# Interface edits in a nanobody designed against transcription elongation factor 1 homolog

The target was transcription elongation factor 1 homolog from Basidiomycota.

Target sequence: MGKRKKSTRTPGAGRKKMPPLDTVFTCLFCHHERAVSCKIDDKARIGYLSCKICGQNFSADTDTLSQPIDVYSQWIDACEDVADNY

Starting nanobody, numbered sequentially along the chain: QLQLVESGGGLVQPGGSLRLSCEASGFTFIIPFMGWYRQAPGKQRELVAYIFLSGRANYADSVKGRFTISRDNAKNTVYLQMNSLRPEDTAIYYCAKANLSTSGVYADYWGKGTPVTVSS

Structure prediction before any mutation:
């Protein structure tokens, strides 16, 4: 079985401004929409979330592939762990 | 600036009850995630209970069934009802603004504490 790839590729697509990935989120604690922002400190390899409405914050270790949505997912997981642990 | 003021501590006999209060001020929003911690002399501070905005709560194993955390959001106040008190519950009790990290629950603002002594 050999490798096969036959595709019409569009090389050199011009640089376009893409819509940013979601970097603002709904607060898991006060429930206000677009209230949570993420900052990833590449030097420290740590991601921060903070809510501008209620002051809740969160931090998690990140790697070079981490995106704001990944830090938010870790926040969701931490909230579920806390809620499930009696 | 956010200020947390505890009250309701005191001296009580074993088997007795106390109700602690924590009023938050200097913050224009209801703090959605709050906790009670305690520190006995010579020991590390330990988490006792925490409560979410919804009223959902969690407890350290050592106090489950005896302590109840609750809140009155209209007053921006959190309570700790402590029943069936034991001498090992003797500590300074602190109200705190709680947060999450991947390592667990931590606090970034503290009250000055209210002492509780359980002694015959």
């Amino acid at each position: 079985m050999g490798k096969r790839k036959k595709s019409t590729r569009t090389p050199g697509a011009g640089r376009k401004k893409m819509p940013p990935l979601d970097t603002v989120f709904t607060c898991l604690f006060c429930h206000h929409e677009r209230a949570v922002s993420c900052k990833i400190d590449d030097k420290a390899r740590i991601g921060y979330l903070s809510c501008k409405i209620c002051g809740q914050n969160f931090s998690a270790d990140t790697d070079t592939l981490s995106q704001p949505i990944d830090v938010y997912s870790q926040w969701i997981d931490a909230c579920e762990d806390v809620a499930d642990n009696y | 600036q956010l200020q947390l003021v505890e009250s309701g501590g005191g001296l009580v006999q074993p088997g007795g009850s106390l109700r602690l209060s924590c009023e938050a001020s200097g913050f224009t929003f209801i703090i959605p995630f709050m906790g009670w911690y305690r520190q006995a002399p010579g020991k590390q501070r330990e988490l006792v209970a925490y409560i979410f905005l919804s009223g959902r709560a969690n407890y350290a194993d050592s106090v489950k069934g005896r302590f109840t955390i609750s809140r009155d959001n209209a007053k921006n106040t959190v309570y700790l009802q402590m029943n069936s008190l034991r001498p090992e519950d003797t500590a300074i009790y602190y109200c705190a603004k709680a947060n999450l990290s991947t390592s667990g629950v931590y606090a970034d603002y503290w009250g000055k504490g209210t002492p509780v002594t359980v002694s015959s």

All structures and effects on binding were computed, and none was tested by experiment.

## 1. Position 33

The first edit changed phenylalanine 33 to glutamine in CDR1, where the ring lay against target Phe29 and Gln56. It was predicted to be deleterious, so the starting design remained the template, the best design so far. No reliable binding pose emerged. A flexible polar amide was probably a poor substitute for a ring beside the target's phenylalanine.

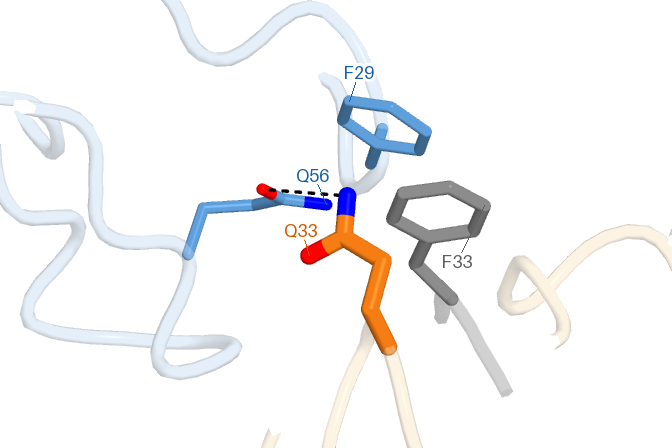
Phenylalanine 33 to glutamine, with the old side chain in gray, the new one in orange, and target Phe29 and Gln56 in blue. Only one of the repeated predictions is pictured each time, with dashes for its possible hydrogen bonds; a bond that most other predictions lack is treated as absent in the text.

## 2. Positions 30, 52 and 105

This variant combined isoleucine 30 to tryptophan (CDR1), phenylalanine 52 to tryptophan (CDR2) and valine 105 to leucine (CDR3). Ile30 grazed target Cys54, Phe52 rested on target Phe29 and Val82, and Val105 had no stable partner. The combination came out behind the template in the prediction and could not be placed confidently. All three side chains grew, so crowding was plausible, but no single edit could be blamed.

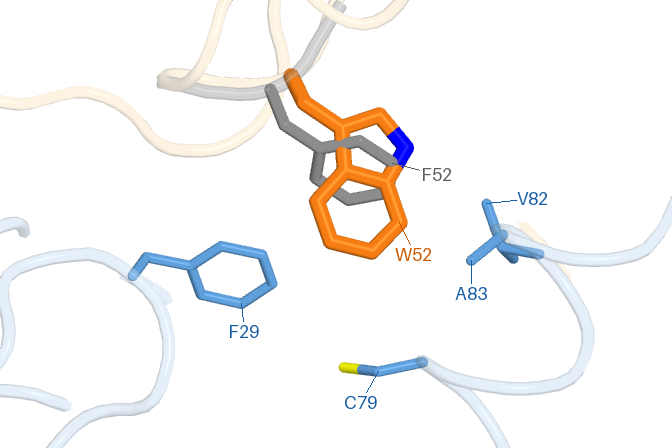
Phenylalanine 52 to tryptophan, with target Phe29, Cys79, Val82 and Ala83.

## 3. Position 30

Isoleucine 30 to proline altered only the CDR1 residue that grazed target Cys54. The edit was computed to be unfavorable, and the binding mode became uncertain. Since the original contact was marginal, the cost may have come from proline restricting the loop backbone.

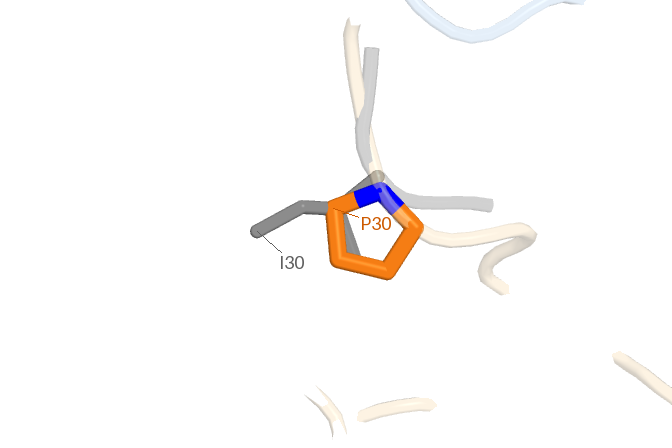
Isoleucine 30 to proline, with no target residue close enough to draw.

## 4. Positions 103 and 106

Serine 103 to arginine was paired with tyrosine 106 to arginine in CDR3. Ser103 made no lasting contact, while Tyr106 brushed target Asn57. The pair was expected to enhance affinity, and this variant became the template.

Arg106 hydrogen-bonded to target Asn57, whereas Arg103 found no steady partner. Binder Asn99 gained a hydrogen bond to Asn57 as binder Asp108 lost one, and binder Val105 now met target Val82. Reorganized bonding around Asn57 may have helped, although the two edits were not separated.

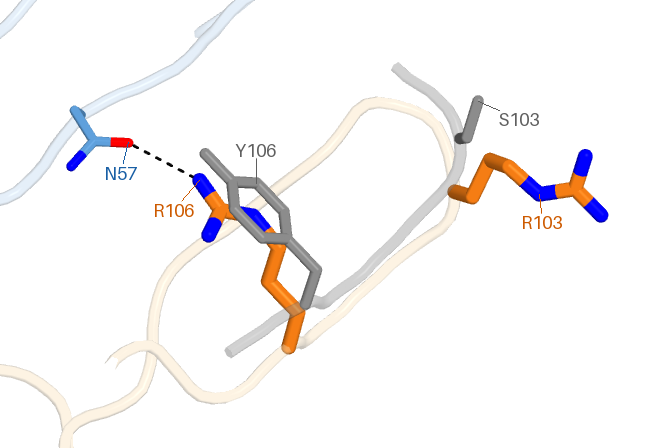
Tyrosine 106 to arginine and serine 103 to arginine, with target Asn57.

## 5. Positions 33 and 105

Phenylalanine 33 to glutamine was tried on the new template, together with valine 105 to isoleucine. Phe33 contacted target Phe29 and Gln56, and Val105 contacted target Val82. The variant came out far behind in the prediction, with no dependable pose. Loss of the ring was the likelier cause, given variant 1.

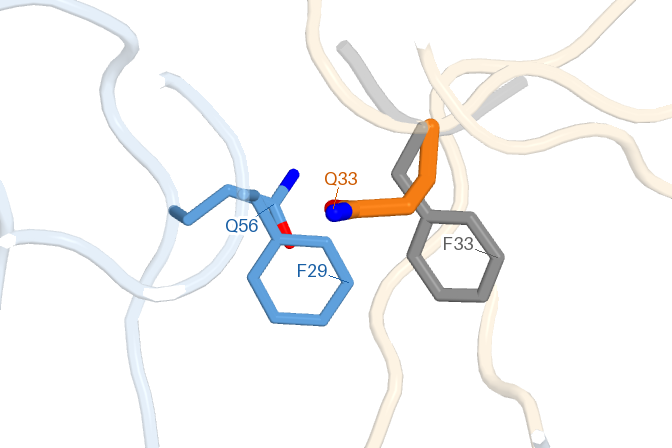
Phenylalanine 33 to glutamine, overlaid on the template's pose, with target Phe29 and Gln56.

## 6. Positions 33 and 53

Phenylalanine 33 to asparagine was combined with leucine 53 to tyrosine in CDR2. Phe33 sat against target Phe29 and Gln56, while Leu53 only skimmed target Phe29, Cys30 and His31. These edits were predicted to be strongly deleterious. No convincing complex was obtained, consistent with an amide again failing to replace the ring, although the bulkier tyrosine could have contributed.

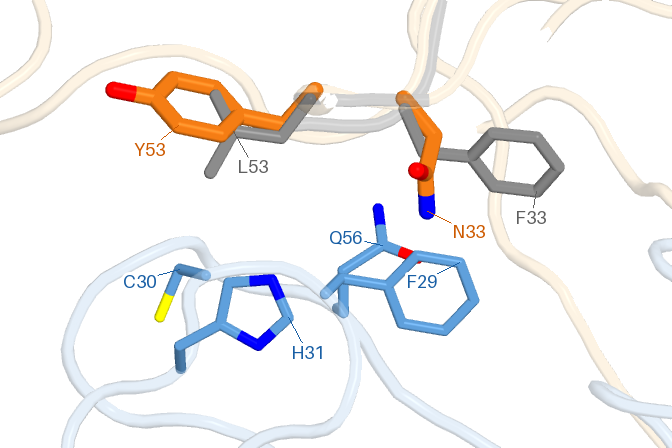
Phenylalanine 33 to asparagine and leucine 53 to tyrosine, overlaid on the template's pose, with target Phe29, Cys30, His31 and Gln56.

## 7. Positions 27 and 106

Phenylalanine 27 to tryptophan enlarged a CDR1 residue touching target Cys54, and arginine 106 to tyrosine reverted the residue hydrogen-bonded to target Asn57. Together they were predicted to be neutral, and the template was retained.

Trp27 reached target Cys54 and Gly55, while Tyr106 lightly touched target Asn57, Phe58 and Ser59. Binder Lys97 regained a hydrogen bond to the target Gly55 backbone, but binder Asn99 lost one to Asn57. Gains and losses may have cancelled.

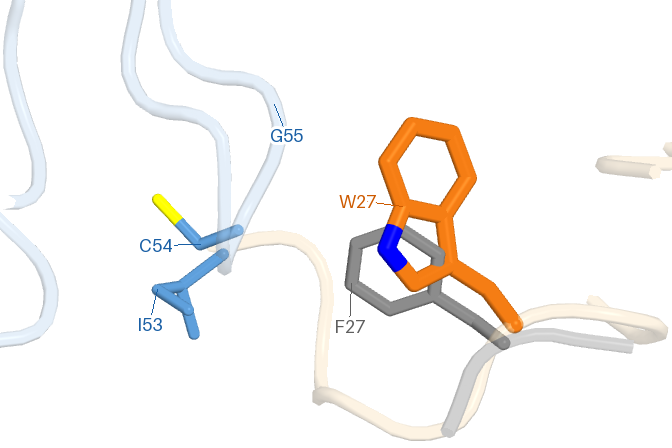
Phenylalanine 27 to tryptophan, with target Ile53, Cys54 and Gly55.

## 8. Positions 52, 53 and 106

The edits were phenylalanine 52 to leucine, leucine 53 to serine and arginine 106 to tyrosine. Phe52 lay on target Phe29 and Val82, Leu53 skimmed target Phe29 to His31, and Arg106 bonded to target Asn57. This variant came out ahead in the prediction and replaced the template.

Leu52 only brushed the ring's former partners, Ser53 made no persistent contact, and Tyr106 grazed target Asn57 to Ser59. In CDR1, binder Phe29 gained target Cys54 and Gly55 as binder Phe27 left Cys54, and binder Pro32 exchanged target Cys30 for Gln56. Smaller CDR2 side chains may have let the neighboring loop settle differently, but no edit was isolated.

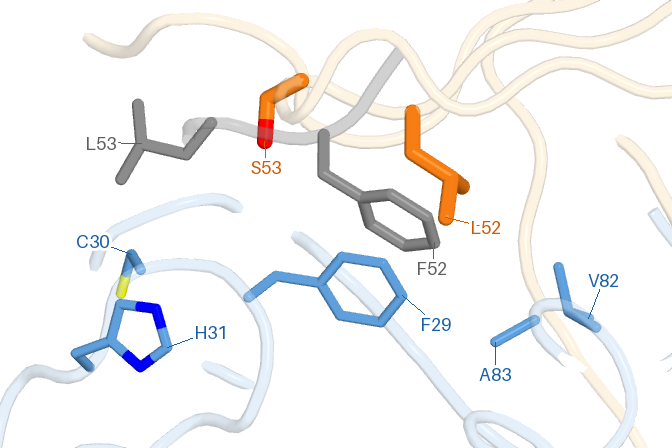
Phenylalanine 52 to leucine and leucine 53 to serine, with target Phe29, Cys30, His31, Val82 and Ala83.

## 9. Positions 57, 58 and 98

Alanine 57 to threonine and asparagine 58 to aspartate in CDR2 accompanied alanine 98 to serine in CDR3. Ala57 had no regular partner, Asn58 grazed target Asn85, and the Ala98 backbone hydrogen-bonded to target Gln56. Predicted affinity was essentially unchanged, and the edits were not kept. Neither Thr57 nor Asp58 engaged the target steadily. Ser98 preserved the bond, presumably because it required only the main chain.

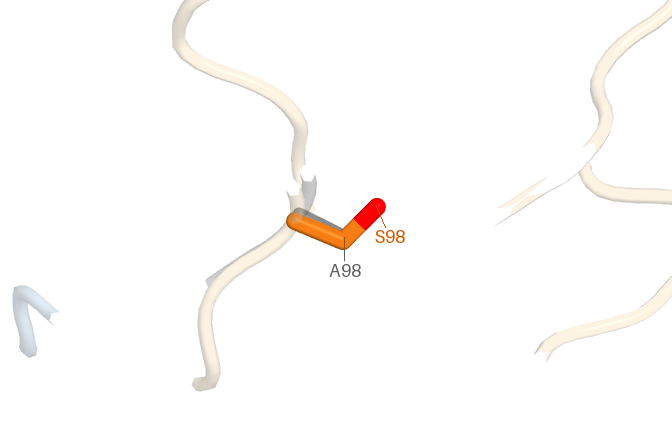
Alanine 98 to serine, with no target residue near enough to show.

## 10. Positions 58, 100 and 103

Asparagine 58 to aspartate recurred with two CDR3 edits, leucine 100 to phenylalanine and arginine 103 to serine. Asn58 grazed target Asn85, and Leu100 nestled among target Phe29, Phe58, Ala78, Cys79 and Val82. In this template, Arg103 formed a salt bridge with target Asp61.

The set was expected to reduce affinity sharply, and it yielded no trustworthy pose. Aspartate 58 had been tolerated in variant 9, so an oversized ring in the hydrophobic pocket, the lost charge pair, or both were likelier causes.

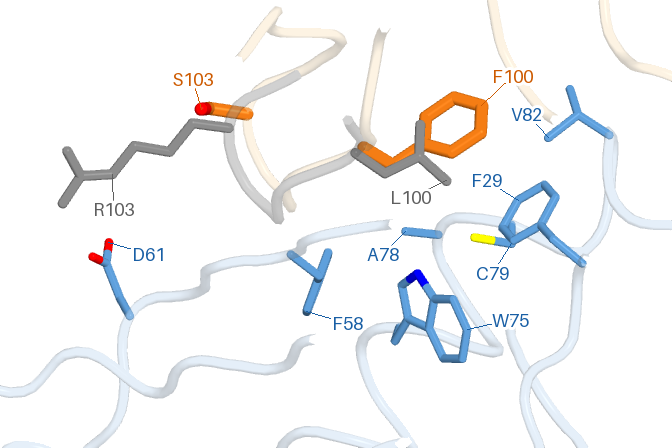
Leucine 100 to phenylalanine and arginine 103 to serine, with target Phe29, Phe58, Asp61, Trp75, Ala78, Cys79 and Val82.

## 11. Positions 33, 56 and 99

This variant changed phenylalanine 33 to histidine, arginine 56 to leucine (CDR2) and asparagine 99 to threonine (CDR3). Phe33 touched target Phe29, while Arg56 and Asn99 lay against target Ala83 and Asn57, respectively, each hydrogen-bonding to its partner's backbone. The result was computed to be highly unfavorable.

His33 kept the ring contact and bonded to target Gln56. Leu56 and Thr99 stayed beside their partners but lost the backbone bonds. The pose shifted, separating binder Pro32 from target Phe29 and Cys54, which suggested that those bonds had helped hold the nanobody in register.

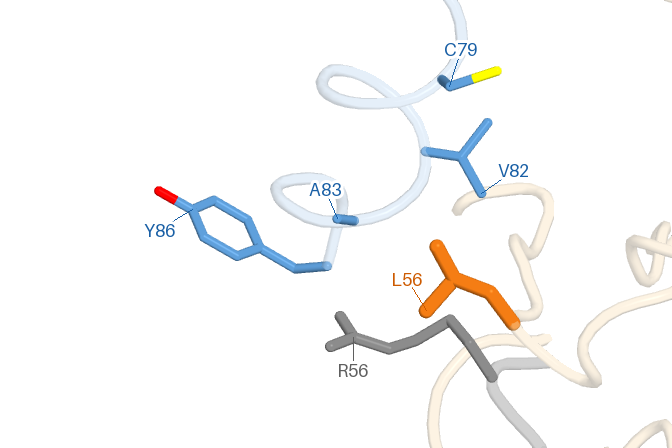
Arginine 56 to leucine, with target Cys79, Val82, Ala83 and Tyr86.

## 12. Positions 100, 101 and 102

Three adjacent CDR3 residues were edited: leucine 100 to phenylalanine, serine 101 to tyrosine and threonine 102 to serine. Leu100 filled the hydrophobic pocket, and Ser101 touched target Ser59. Thr102 paired backbones with Ser59, contacted target Ala60 and Gln74, and hydrogen-bonded to the target Asp61 backbone.

The prediction put this variant far behind the template, without a well-defined pose. Two new rings may have crowded a closely fitted segment, and the missing threonine methyl group could have weakened packing.

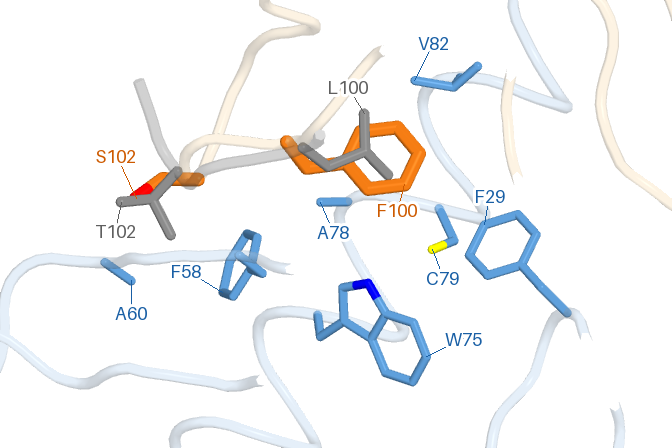
Leucine 100 to phenylalanine and threonine 102 to serine, with target Phe29, Phe58, Ala60, Trp75, Ala78, Cys79 and Val82.

## 13. Positions 58 and 99

Asparagine 58 to aspartate was paired with asparagine 99 to aspartate. Asn58 grazed target Asn85, and Asn99 bonded to the target Asn57 backbone. The pair was predicted to be markedly deleterious.

Asp58 had no steady contact, yet Asp99 kept the original interactions and added hydrogen bonds to target Gln56 and Asn57. Binder Phe33 gained target Val82, while binder Arg56 lost packing against target Ala83. These contacts did not explain so large a penalty, which may have reflected partial burial of a negative charge.

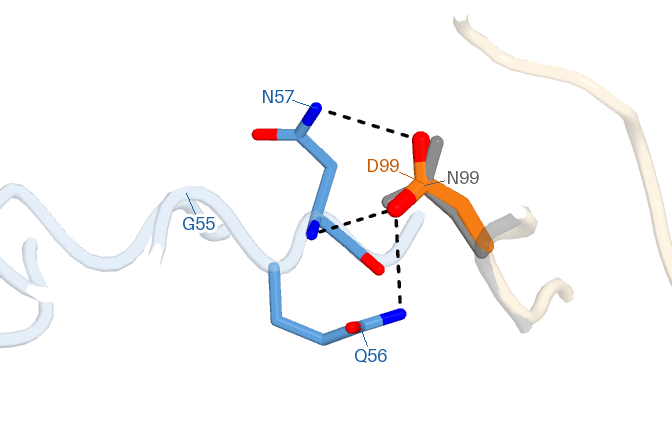
Asparagine 99 to aspartate, with target Gly55, Gln56 and Asn57.

## 14. Positions 50 and 99

Tyrosine 50 to phenylalanine altered a CDR2 residue resting on target Val82, and asparagine 99 to valine replaced the amide bonded to target Asn57. A large reduction in affinity was expected, and the nanobody could not be positioned reliably. Valine's inability to form side-chain hydrogen bonds offered one explanation, though the lost tyrosine hydroxyl was not tested alone.

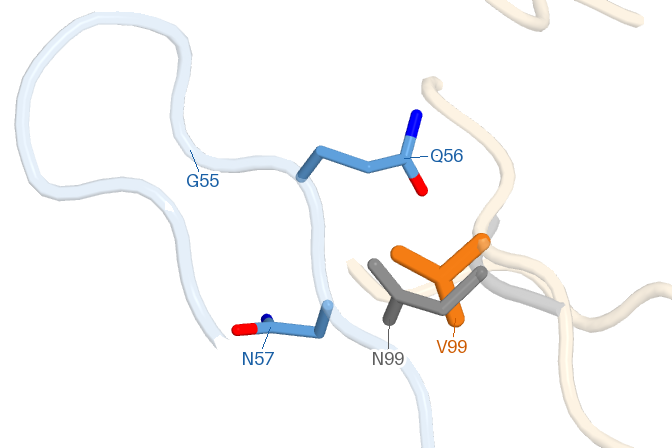
Asparagine 99 to valine, with target Gly55, Gln56 and Asn57.

## 15. Position 99

Asparagine 99 to serine, made alone, shortened the residue that lay against target Asn57 and bonded to its backbone. It was computed to be very unfavorable, and no credible pose remained. Polarity alone thus appeared insufficient, perhaps because serine lacked the reach of the amide.

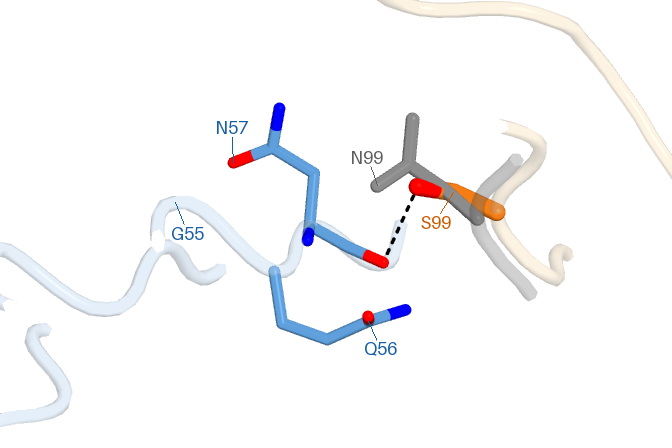
Asparagine 99 to serine, with target Gly55, Gln56 and Asn57.

## 16. Position 105

Valine 105 to isoleucine enlarged a CDR3 residue that had no stable target contact in the current template. The edit was predicted to be beneficial and was carried forward. Ile105 also lacked a steady partner, so the contacts did not explain the gain, although better packing within the loop was possible. The result further implicated glutamine 33 in variant 5, albeit on a different template.

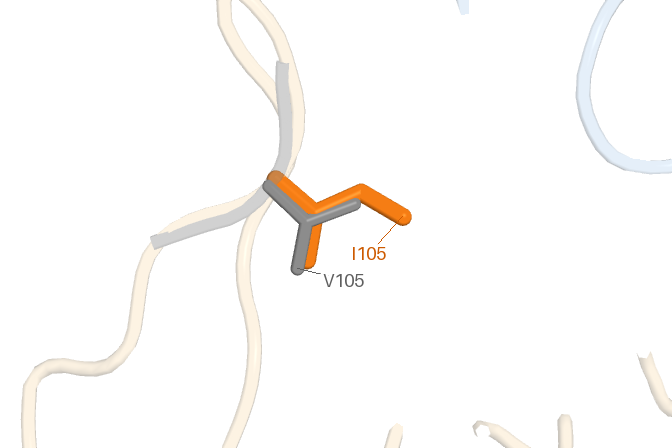
Valine 105 to isoleucine, with no target residue close enough to draw.

## 17. Position 99

Asparagine 99 to leucine exchanged the amide bonded to the target Asn57 backbone for a nonpolar group of similar size. The variant fell far behind the new template in the prediction, and its placement was unresolved. Taken with the serine and aspartate variants, this suggested that the site needed the length, hydrogen bonding and neutrality of asparagine together.

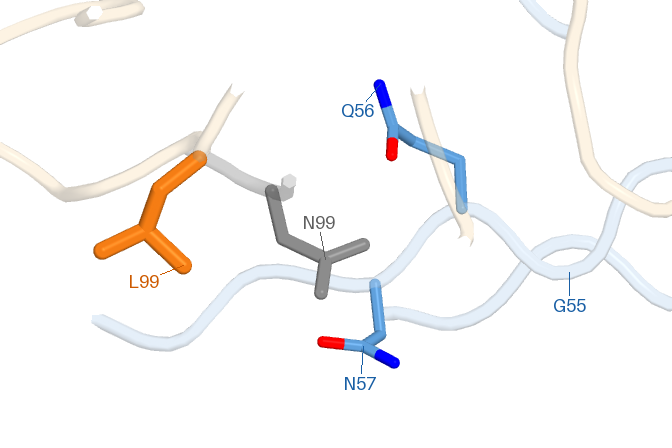
Asparagine 99 to leucine, with target Gly55, Gln56 and Asn57.

## 18. Position 101

Serine 101 to arginine placed a long, charged side chain where a small one had rested on target Ser59. It was expected to reduce affinity greatly and was not retained.

Arg101 only grazed target Phe58, Ser59 and Ala78. Despite some new packing elsewhere, binder Leu100 lost its main-chain hydrogen bond with Ser59, and binder Thr102 lost its bond to the target Asp61 backbone. Arginine probably disturbed the close pairing of CDR3 with the target strand.

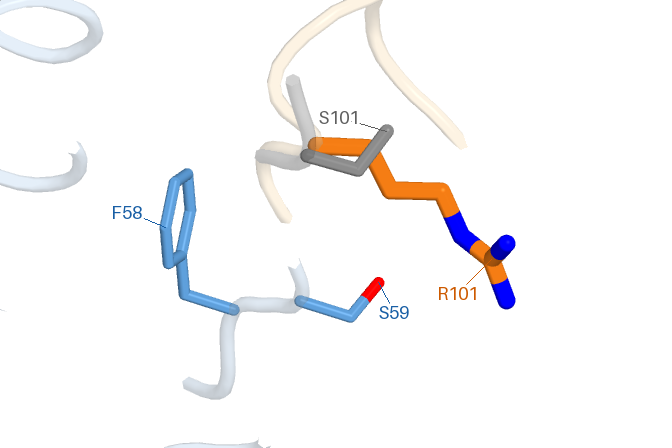
Serine 101 to arginine, with target Phe58 and Ser59.

## The final design and the preferences of the target

Variant 16 was the best design overall: QLQLVESGGGLVQPGGSLRLSCEASGFTFIIPFMGWYRQAPGKQRELVAYILSSGRANYADSVKGRFTISRDNAKNTVYLQMNSLRPEDTAIYYCAKANLSTRGIYADYWGKGTPVTVSS

It carried phenylalanine 52 to leucine, leucine 53 to serine, serine 103 to arginine and valine 105 to isoleucine, with position 106 restored to tyrosine. It came out far ahead of the starting design in the prediction, and its interface was modeled with moderate confidence.

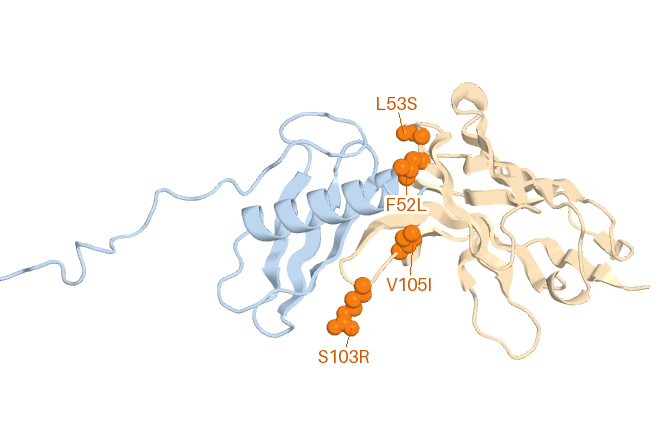
The final complex, with the target in pale blue, the binder in pale orange and side chains that differ from the start as orange spheres.

The predictions favored a CDR3 running closely along the target strand from Gly55 to Asp61. On the binder, this meant a neutral amide at 99, a leucine at 100 to fit the hydrophobic pocket between strand and helix, a small residue at 101 and a hydrogen-bonding threonine at 102. Binder Phe33 against target Phe29 provided a second anchor, while binder Tyr50 and Arg56 met the target helix at Val82 and Ala83. Isoleucine at 105 was favored on its own, whereas smaller residues at 52 and 53, and an arginine at 103 facing target Asp61, were favored only within combined edits.

The predictions disfavored every tested replacement of binder Asn99 or Phe33, proline at 30 and arginine at 101. Both variants with phenylalanine at 100 also fared poorly, although each carried other edits. Overall, the predicted gains came from adjusting residues around the central contacts while leaving those contacts intact.